Side-chain preferences of a minibinder against an actinomycete FlgN protein

The target was a largely helical FlgN protein from Actinomycetes, with the sequence: MDHQHLSTLLWREQELLDLLLFKAEEKQYLILSGKTRWLARIAHEIEVVLEQLRTLEVERAAATEQIAGRLGMDANPSLRQLADSAPAPWSDLYAKHHESLLVLVTELRGLSDANREMLEGGLAAISDALTSARTPSAGTYTNSGRAAGNAYRSVTLDGAL

The starting design was a 79-residue minibinder: SERMLRVTQEQLETLSRLIRSAERRGLPRAYRAFTRAKRVISELYEDNKDSDDEDDEEAFVSFVRKIVKQFVILYLLAL

Folding the sequences together gives this model.
Amino acid sequence: MDHQHLSTLLWREQELLDLLLFKAEEKQYLILSGKTRWLARIAHEIEVVLEQLRTLEVERAAATEQIAGRLGMDANPSLRQLADSAPAPWSDLYAKHHESLLVLVTELRGLSDANREMLEGGLAAISDALTSARTPSAGTYTNSGRAAGNAYRSVTLDGAL
Amino acid sequence: SERMLRVTQEQLETLSRLIRSAERRGLPRAYRAFTRAKRVISELYEDNKDSDDEDDEEAFVSFVRKIVKQFVILYLLAL
């Protein structure tokens, strides 16, 4: 019962992480293709999945604690540790779940890291572009003629957004 | 020009919403970037508001809209 219960929770976690990855990629596509009218909806759908994952992690922690007690392990073993210590056939099942979850978490981390890098670089670049459009003195746009007016036409950040 | 004023007001309001969101979420780099953008755009408007040249008006409007749009898209991607 306890091994079967944990296996059910692990399979559901895999389903939710797969769904989260799909929705995260969908959000990125919507932004990059300029289809921004659906962003509030996709953001809400992502929040729903994240809340389901938070709830599931609590249930998984409780199920893991019960199994760890019976196996003489510490209260919060990793899934890898459970796979190493559990009897067959559960050892193989936990190892498979570990491998599958690791793939999904690695993909989600990569997307998160890419998004963070884009944010940091983009804020700096847009801020620099905006500052450059003001410089130099009060007459730059008007006194320098079309060259100054054209300066801020050319400093926009395309591609990265 | 009335078009420059209207567009500037719309974009400053959008930046005000971004500033409030960044404050709620505790994102100080974004908060500072949006606050600075609001100030600079206001100053650009004041420097250019008396222009009668339609090409200068369109350049200003396009630039301000594009900058604020890029901030919005970037911020939404990171959320």

The site centred on a target helix running through Asn115 to Arg134, whose hydrophobic face included Leu119, Leu123, Ile126 and Leu130. Target Ile31, Leu39 and the tail from Tyr152 to Leu161 bordered it. The binder's third helix supplied most of the packing, while its second added salt bridges.

All structures, and all gains or losses in binding, were computed estimates rather than measurements. Each trial changed binder residues in the running best, and its changes were discarded unless described as carried forward.

Trial 1 put lysine in place of Arg29, leucine in place of Phe63 and isoleucine in place of Leu77. On the target, Arg29 had paired with Glu120, Phe63 had packed against Leu130, Ala133, Tyr152 and Val155, and Leu77 against Ile31, Asn115 and Met118. At first pass, the changes seemed to hurt predicted binding. No reliable pose emerged, though the smaller leucine may have underfilled the ring's site.

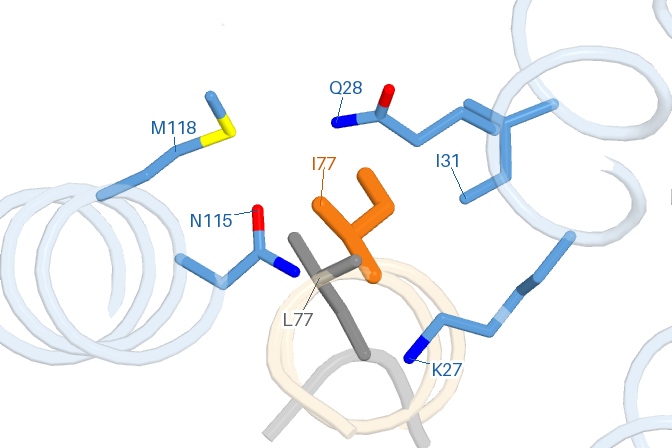
Isoleucine (orange) in place of Leu77 (gray), with target Ile31, Asn115 and Met118 (blue). Dashes in these pictures mark polar contacts in a single prediction; the text goes by what most predictions agree on, which may be fewer bonds.

Trial 2 put tryptophan in place of Ile41, tyrosine in place of Ile73 and glutamine in place of Leu77. Ile41 had grazed target Leu130, and the other two had shared target Ile31. Placed in the running best, these shifted modelled binding very unfavorably. The geometry was uncertain, but burying a polar amide at position 77 could have been costly.

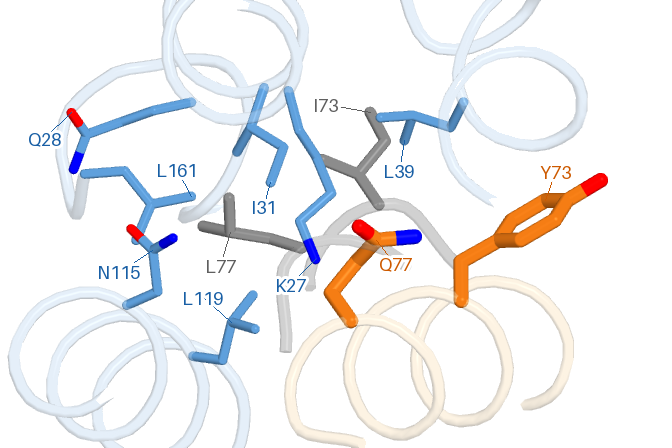
Glutamine in place of Leu77 and tyrosine in place of Ile73, near target Ile31 and Leu161.

Trial 3 put tryptophan in place of Ala37, valine in place of Asp47 and arginine in place of Lys66. Ala37 and Lys66 had brushed target Leu130 and Thr156, respectively; Asp47 had no steady partner. Predicted affinity was classed as compromised. Without a dependable structure, crowding by tryptophan remained a conjecture.

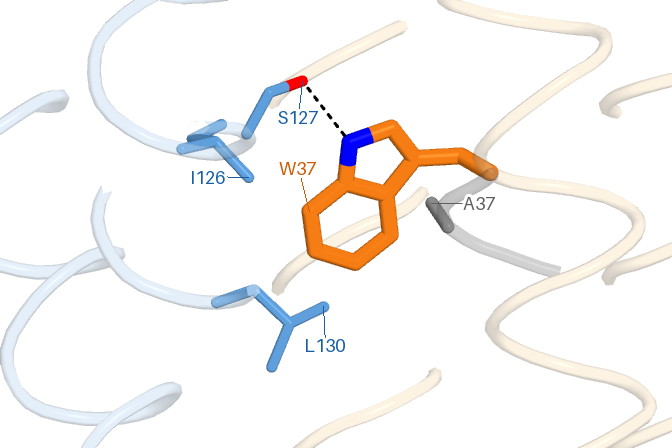
Tryptophan in place of Ala37, beside target Ile126, Ser127 and Leu130.

Trial 4 put leucine in place of Asp56, glutamine in place of Leu74 and tryptophan in place of Leu77. Asp56 had skimmed target Arg146 and Tyr152, while the leucines had covered the patch around target Met118. In silico, affinity declined relative to the running best. The binder could not be placed confidently; added polarity and bulk may both have suited that nonpolar patch poorly.

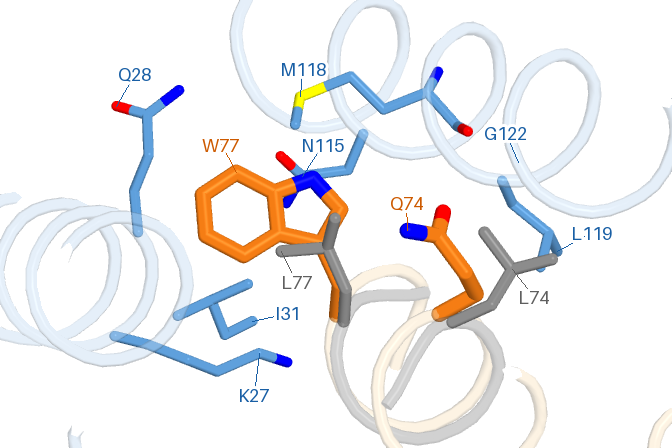
Tryptophan in place of Leu77 and glutamine in place of Leu74, near target Met118 and Leu119.

Trial 5 put leucine in place of Ile41, serine in place of Phe60 and asparagine in place of Ile73. The first two had lightly met target Leu130 and Tyr152, respectively, whereas Ile73 had rested on target Ile31 and Leu161. The set appeared to weaken computed binding. Lost hydrophobic surface was a plausible cause, with no trustworthy pose to confirm it.

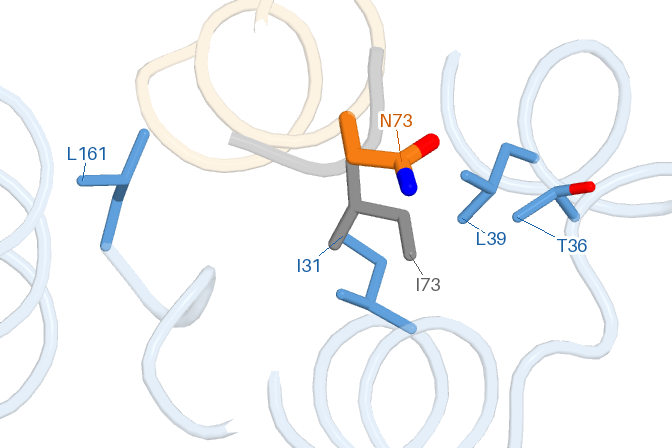
Asparagine in place of Ile73, near target Ile31 and Leu161.

Trial 6 put valine in place of Glu43, arginine in place of Phe60 and lysine in place of Leu77. Glu43 had paired with target Arg134, Phe60 had grazed target Tyr152, and Leu77 had lain against target Ile31 and Met118. Predicted binding shifted unfavorably. The pose was unresolved, but removing a salt bridge and bringing charge to a nonpolar patch were likely penalties.

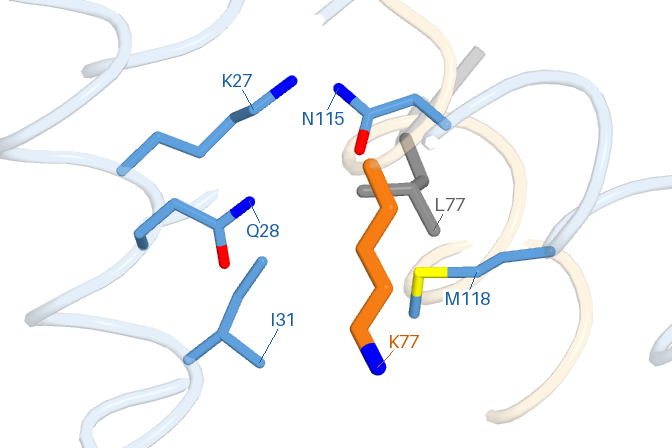
Lysine in place of Leu77, near target Lys27, Ile31 and Met118.

Trial 7 put tyrosine in place of Phe63, glutamine in place of Lys66 and phenylalanine in place of Ile67. Phe63 and Ile67 had shared target Leu130, while Lys66 had scarcely reached target Thr156. Expected affinity was compromised. No arrangement was convincing, and the two enlarged side chains may have lacked room.

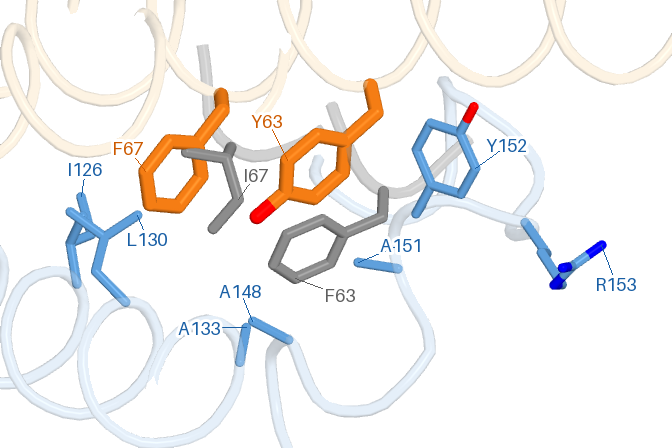
Tyrosine in place of Phe63 and phenylalanine in place of Ile67, near target Ile126, Leu130 and Tyr152.

Trial 8 put histidine in place of Asp53, lysine in place of Phe63 and glutamine in place of Ala78. Asp53, in a loop, had lacked a steady contact; Phe63 had bridged target Leu130 and Tyr152, and Ala78 had met target Leu119. Computed affinity fell far below the running best. Exchanging a packed ring for a charge probably contributed, although the new contacts could not be established.

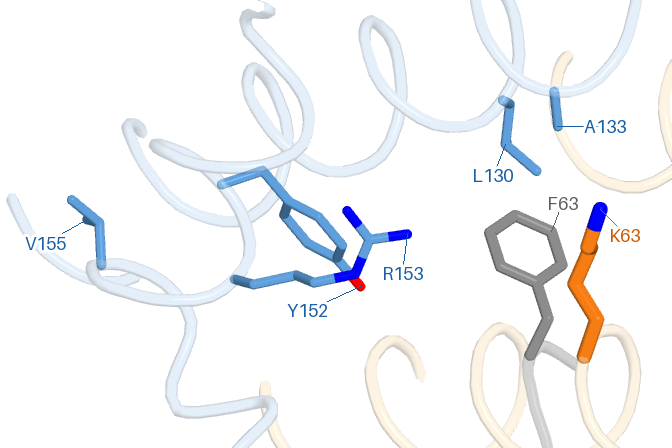
Lysine in place of Phe63, among target Leu130, Ala133, Tyr152 and Val155.

Trial 9 put leucine in place of Asp56, phenylalanine in place of Leu74 and valine in place of Leu77. Asp56 had been peripheral, Leu74 had covered target Gly122 and its neighbours, and Leu77 had reached target Ile31. This seemed to harm modelled binding. The pose was doubtful, but positions 74 and 77 stayed hydrophobic, suggesting that shape also mattered.

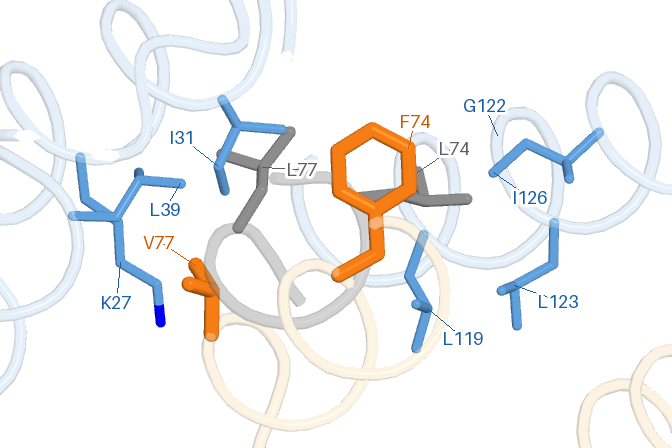
Phenylalanine in place of Leu74 and valine in place of Leu77, near target Ile31, Leu119 and Gly122.

Trial 10 put leucine in place of Ala33, tyrosine in place of Leu74 and isoleucine in place of Leu76. Ala33 had brushed target Leu123 and Ser127, Leu74 had sat over target Gly122, and Leu76 against target Leu39. Together they moved predicted binding unfavorably. Again no firm pose resulted, and a ring at position 74 may have been too bulky.

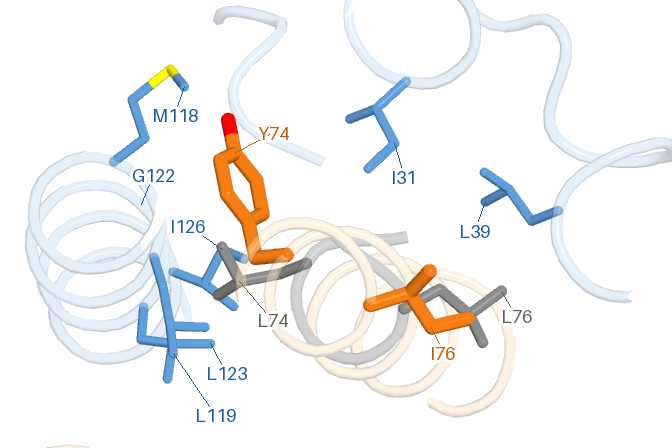
Tyrosine in place of Leu74 and isoleucine in place of Leu76, near target Leu39, Gly122 and Leu123.

Trial 11 put arginine in place of Ala37, tyrosine in place of Leu44 and asparagine in place of Asp56. Leu44 had packed against target Arg134, while the others had made glancing contacts. Predicted affinity was severely compromised. No secure structure explained this, though added bulk and positive charge near the target's arginines could have contributed.

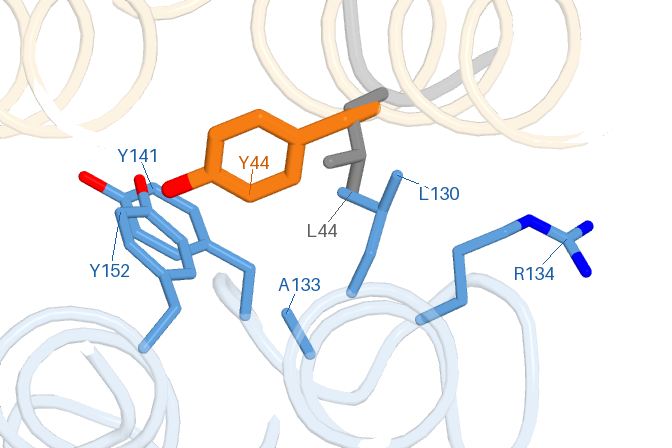
Tyrosine in place of Leu44, laid onto the earlier design's pose, near target Arg134 and Tyr152.

Trial 12 put asparagine in place of Asp47, lysine in place of Phe71 and histidine in place of Leu79. Phe71 had covered target Leu123 and Ile126, Leu79 had grazed target Lys27, and Asp47 had been unpaired. In silico, affinity declined steeply. The placement was unreliable, but lysine facing the hydrophobic helix was the likeliest cause.

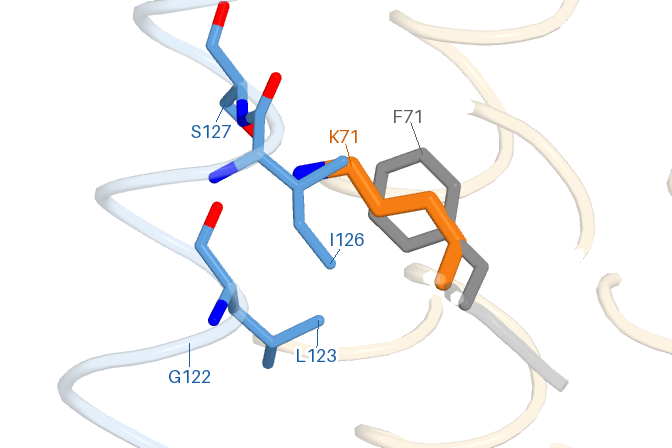
Lysine in place of Phe71, laid onto the earlier design's pose, near target Leu123 and Ile126.

Trial 13 put tyrosine in place of Asp56, tryptophan in place of Phe71 and arginine in place of Ala78. Asp56 had hardly engaged the target, while the other two had lined target Leu119, Leu123 and Ile126. The changes appeared to hurt predicted binding greatly. With no credible pose, overcrowding along that face could only be inferred.

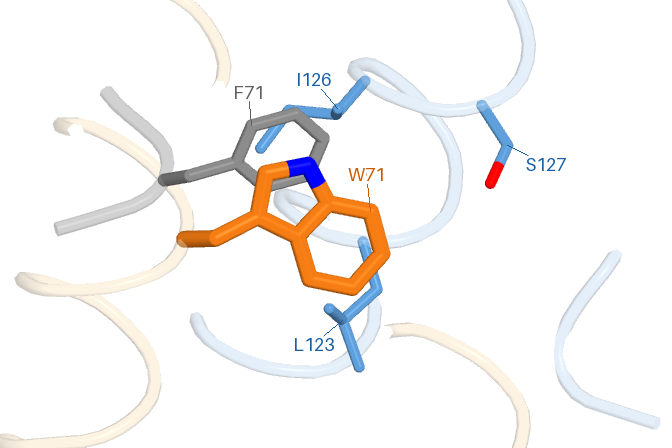
Tryptophan in place of Phe71, beside target Leu123, Ile126 and Ser127.

Trial 14 put aspartate in place of Ser51, tyrosine in place of Leu76 and valine in place of Leu79. The loop serine had no steady partner, Leu76 had rested on target Leu39, and Leu79 had skimmed target Lys27. Modelled binding shifted very favorably, and all three changes were carried forward. Tyr76 spread across target Leu39, Ala40 and Ala43 and made a backbone hydrogen bond to target Lys27. Asp51 only brushed target Arg146, as Val79 did Lys27. Elsewhere, binder Lys69 gained a hydrogen bond to the backbone of target Gly34, while binder Phe63 and Phe71 each lost some packing. The broad ring plausibly suited the surface left open by the small alanines, although its contribution was not isolated.

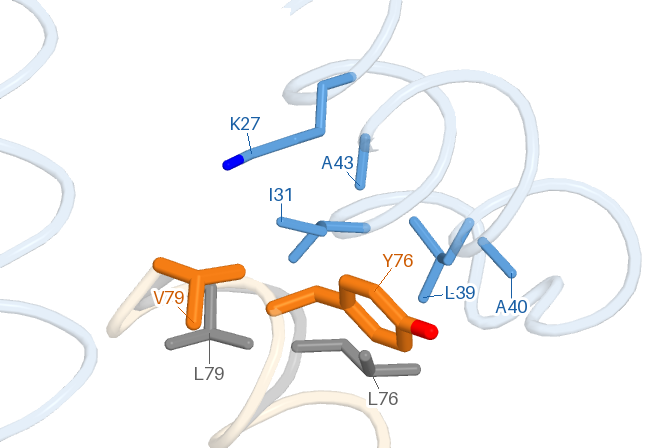
Tyrosine in place of Leu76 and valine in place of Leu79, near target Lys27, Leu39, Ala40 and Ala43.

Trial 15 put tyrosine in place of Asn48, glutamate in place of Asp51 and tyrosine in place of Ile73. Asn48 had grazed target Gly149 and Tyr152, Asp51 had brushed target Arg146, and Ile73 now lay against target Thr36. Computed affinity was classed as compromised. Tyr73 reached target Gly34, Thr36 and Leu39, but Glu51 held no steady contact, and binder Asp56 and Phe60 lost interactions with the target's tail. Wider local packing may have come at the expense of fit elsewhere.

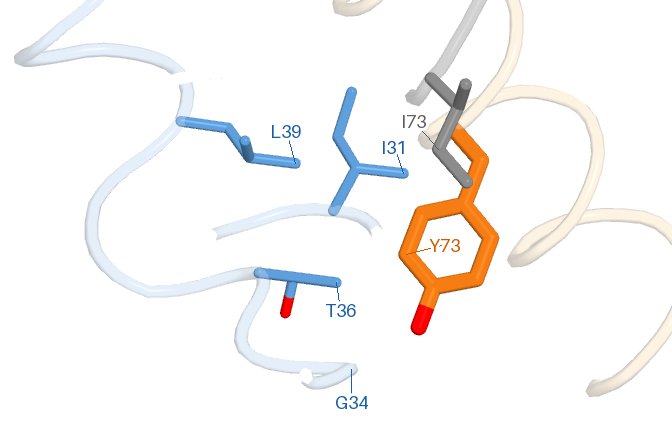
Tyrosine in place of Ile73, near target Gly34, Thr36 and Leu39.

Trial 16 put lysine in place of Arg36, glutamate in place of Asp47 and serine in place of Asp51. Arg36 had hydrogen-bonded to target Ser127 and Thr131 and leaned on target Leu130; the aspartates had made little or no contact. Predicted affinity declined relative to the running best. Binder Glu47 formed a salt bridge with target Arg134, but Lys36 only skimmed the serine and threonine. Losing arginine's branched hydrogen-bonding group may have outweighed the new pair.

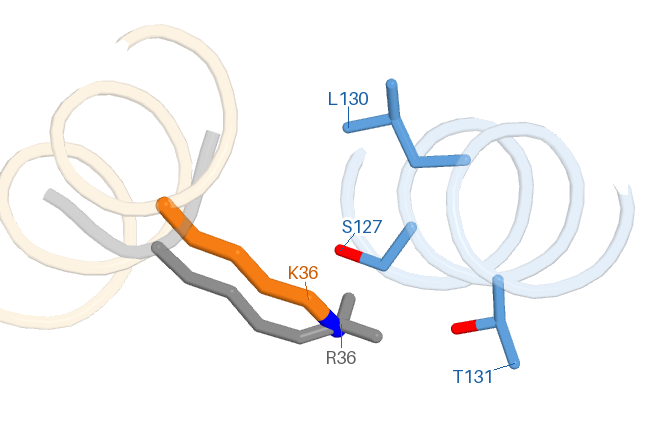
Lysine in place of Arg36, beside target Ser127, Leu130 and Thr131.

Trial 17 put leucine in place of Ala30, glutamate in place of Asp47 and isoleucine in place of Val72. Only Val72 had held a steady contact, with target Thr36. The set seemed to help predicted binding greatly and was carried forward. Binder Glu47 again reached target Arg134, presumably through its extra methylene. Leu30 lightly met target Leu119 and Leu123, Ile72 stayed on Thr36, and binder Gln70 gained packing against target Ala160. The salt bridge and added nonpolar surface may both have helped, but their effects could not be separated.

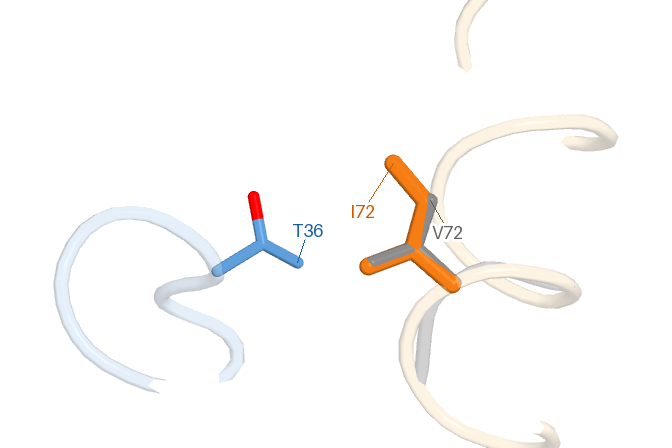
Isoleucine in place of Val72, beside target Thr36.

Trial 18 put glutamine in place of Arg29, tryptophan in place of Leu44 and tryptophan in place of Tyr76. On the target, these had respectively engaged Glu120, Arg134 with Tyr152, and the Leu39 patch. Expected binding shifted unfavorably. Trp76 kept tyrosine's contacts, but Gln29 traded the salt bridge for packing on target Leu123, Trp44 moved to target Ala133, and binder Asp56 lost its pairing with target Arg153. The cost therefore probably arose outside position 76.

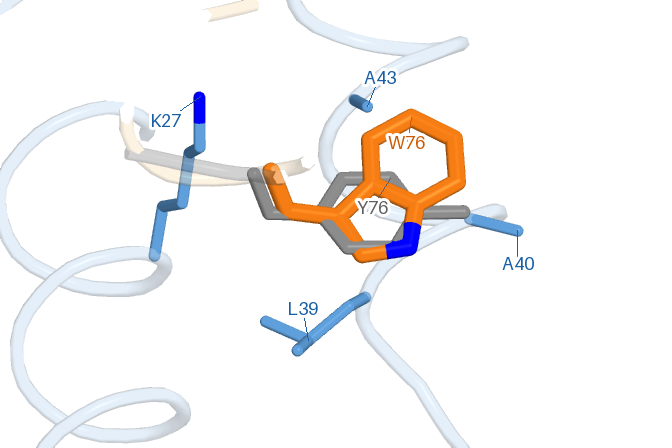
Tryptophan in place of Tyr76, near target Lys27, Leu39, Ala40 and Ala43.

Trial 19 put arginine in place of Ala59, methionine in place of Ile73 and arginine in place of Tyr76. Their respective target partners had been Arg153, Thr36 with Leu161, and the Leu39 patch. In silico, affinity dropped far below the running best. Met73 kept isoleucine's partners, while Arg76 retained the backbone hydrogen bond but lost both target alanines. Arg59 lay against target Arg153, whose salt bridge to binder Asp56 disappeared. Charge repulsion and the missing ring were both plausible causes.

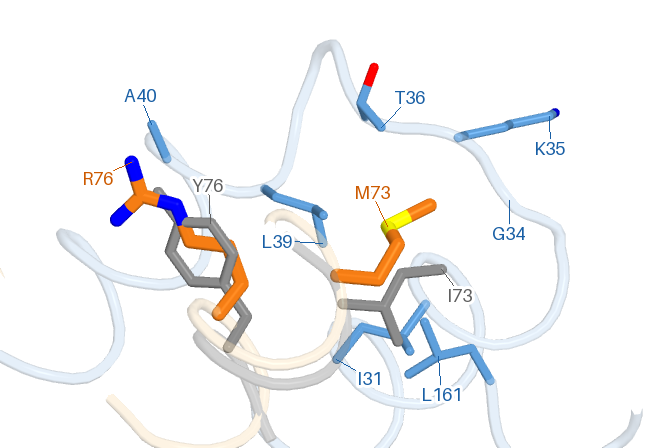
Arginine in place of Tyr76 and methionine in place of Ile73, near target Thr36, Leu39 and Leu161.

The best design overall came from trial 17 and was predicted to bind far better than the start, with a confidently modelled interface. It carried Leu30, Glu47, Asp51, Ile72, Tyr76 and Val79: SERMLRVTQEQLETLSRLIRSAERRGLPRLYRAFTRAKRVISELYEENKDDDDEDDEEAFVSFVRKIVKQFIILYYLAV

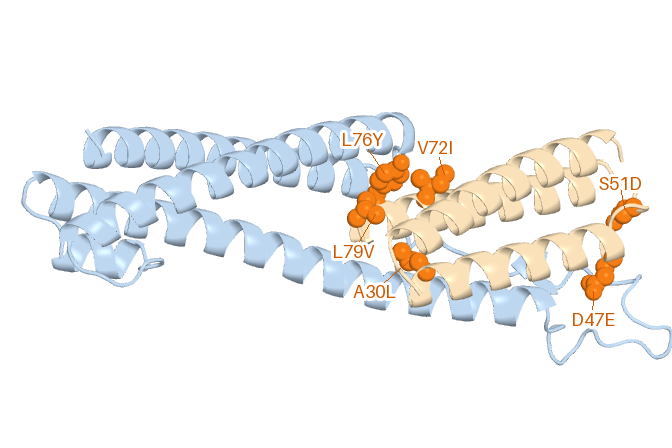
The final complex, with the target pale blue, the binder pale orange and side chains differing from the start as orange spheres.

The predictions favored a closely fitted hydrophobic face on the binder's third helix: phenylalanine at 63 and 71, isoleucine at 67, 72 and 73, leucine at 74 and 77, and an aromatic ring at 76 over target Leu39, Ala40 and Ala43. Around it they favored binder Arg29 opposite target Glu120, Arg36 bonded to target Ser127 and Thr131, glutamates at 43 and 47 facing target Arg134, and Asp56 facing target Arg153. Because changes came in groups, these preferences remained inferences. The computed results argued against polar or charged residues within the hydrophobic face, larger side chains at 67, 71 and 74, and positive charge beside the target's arginines.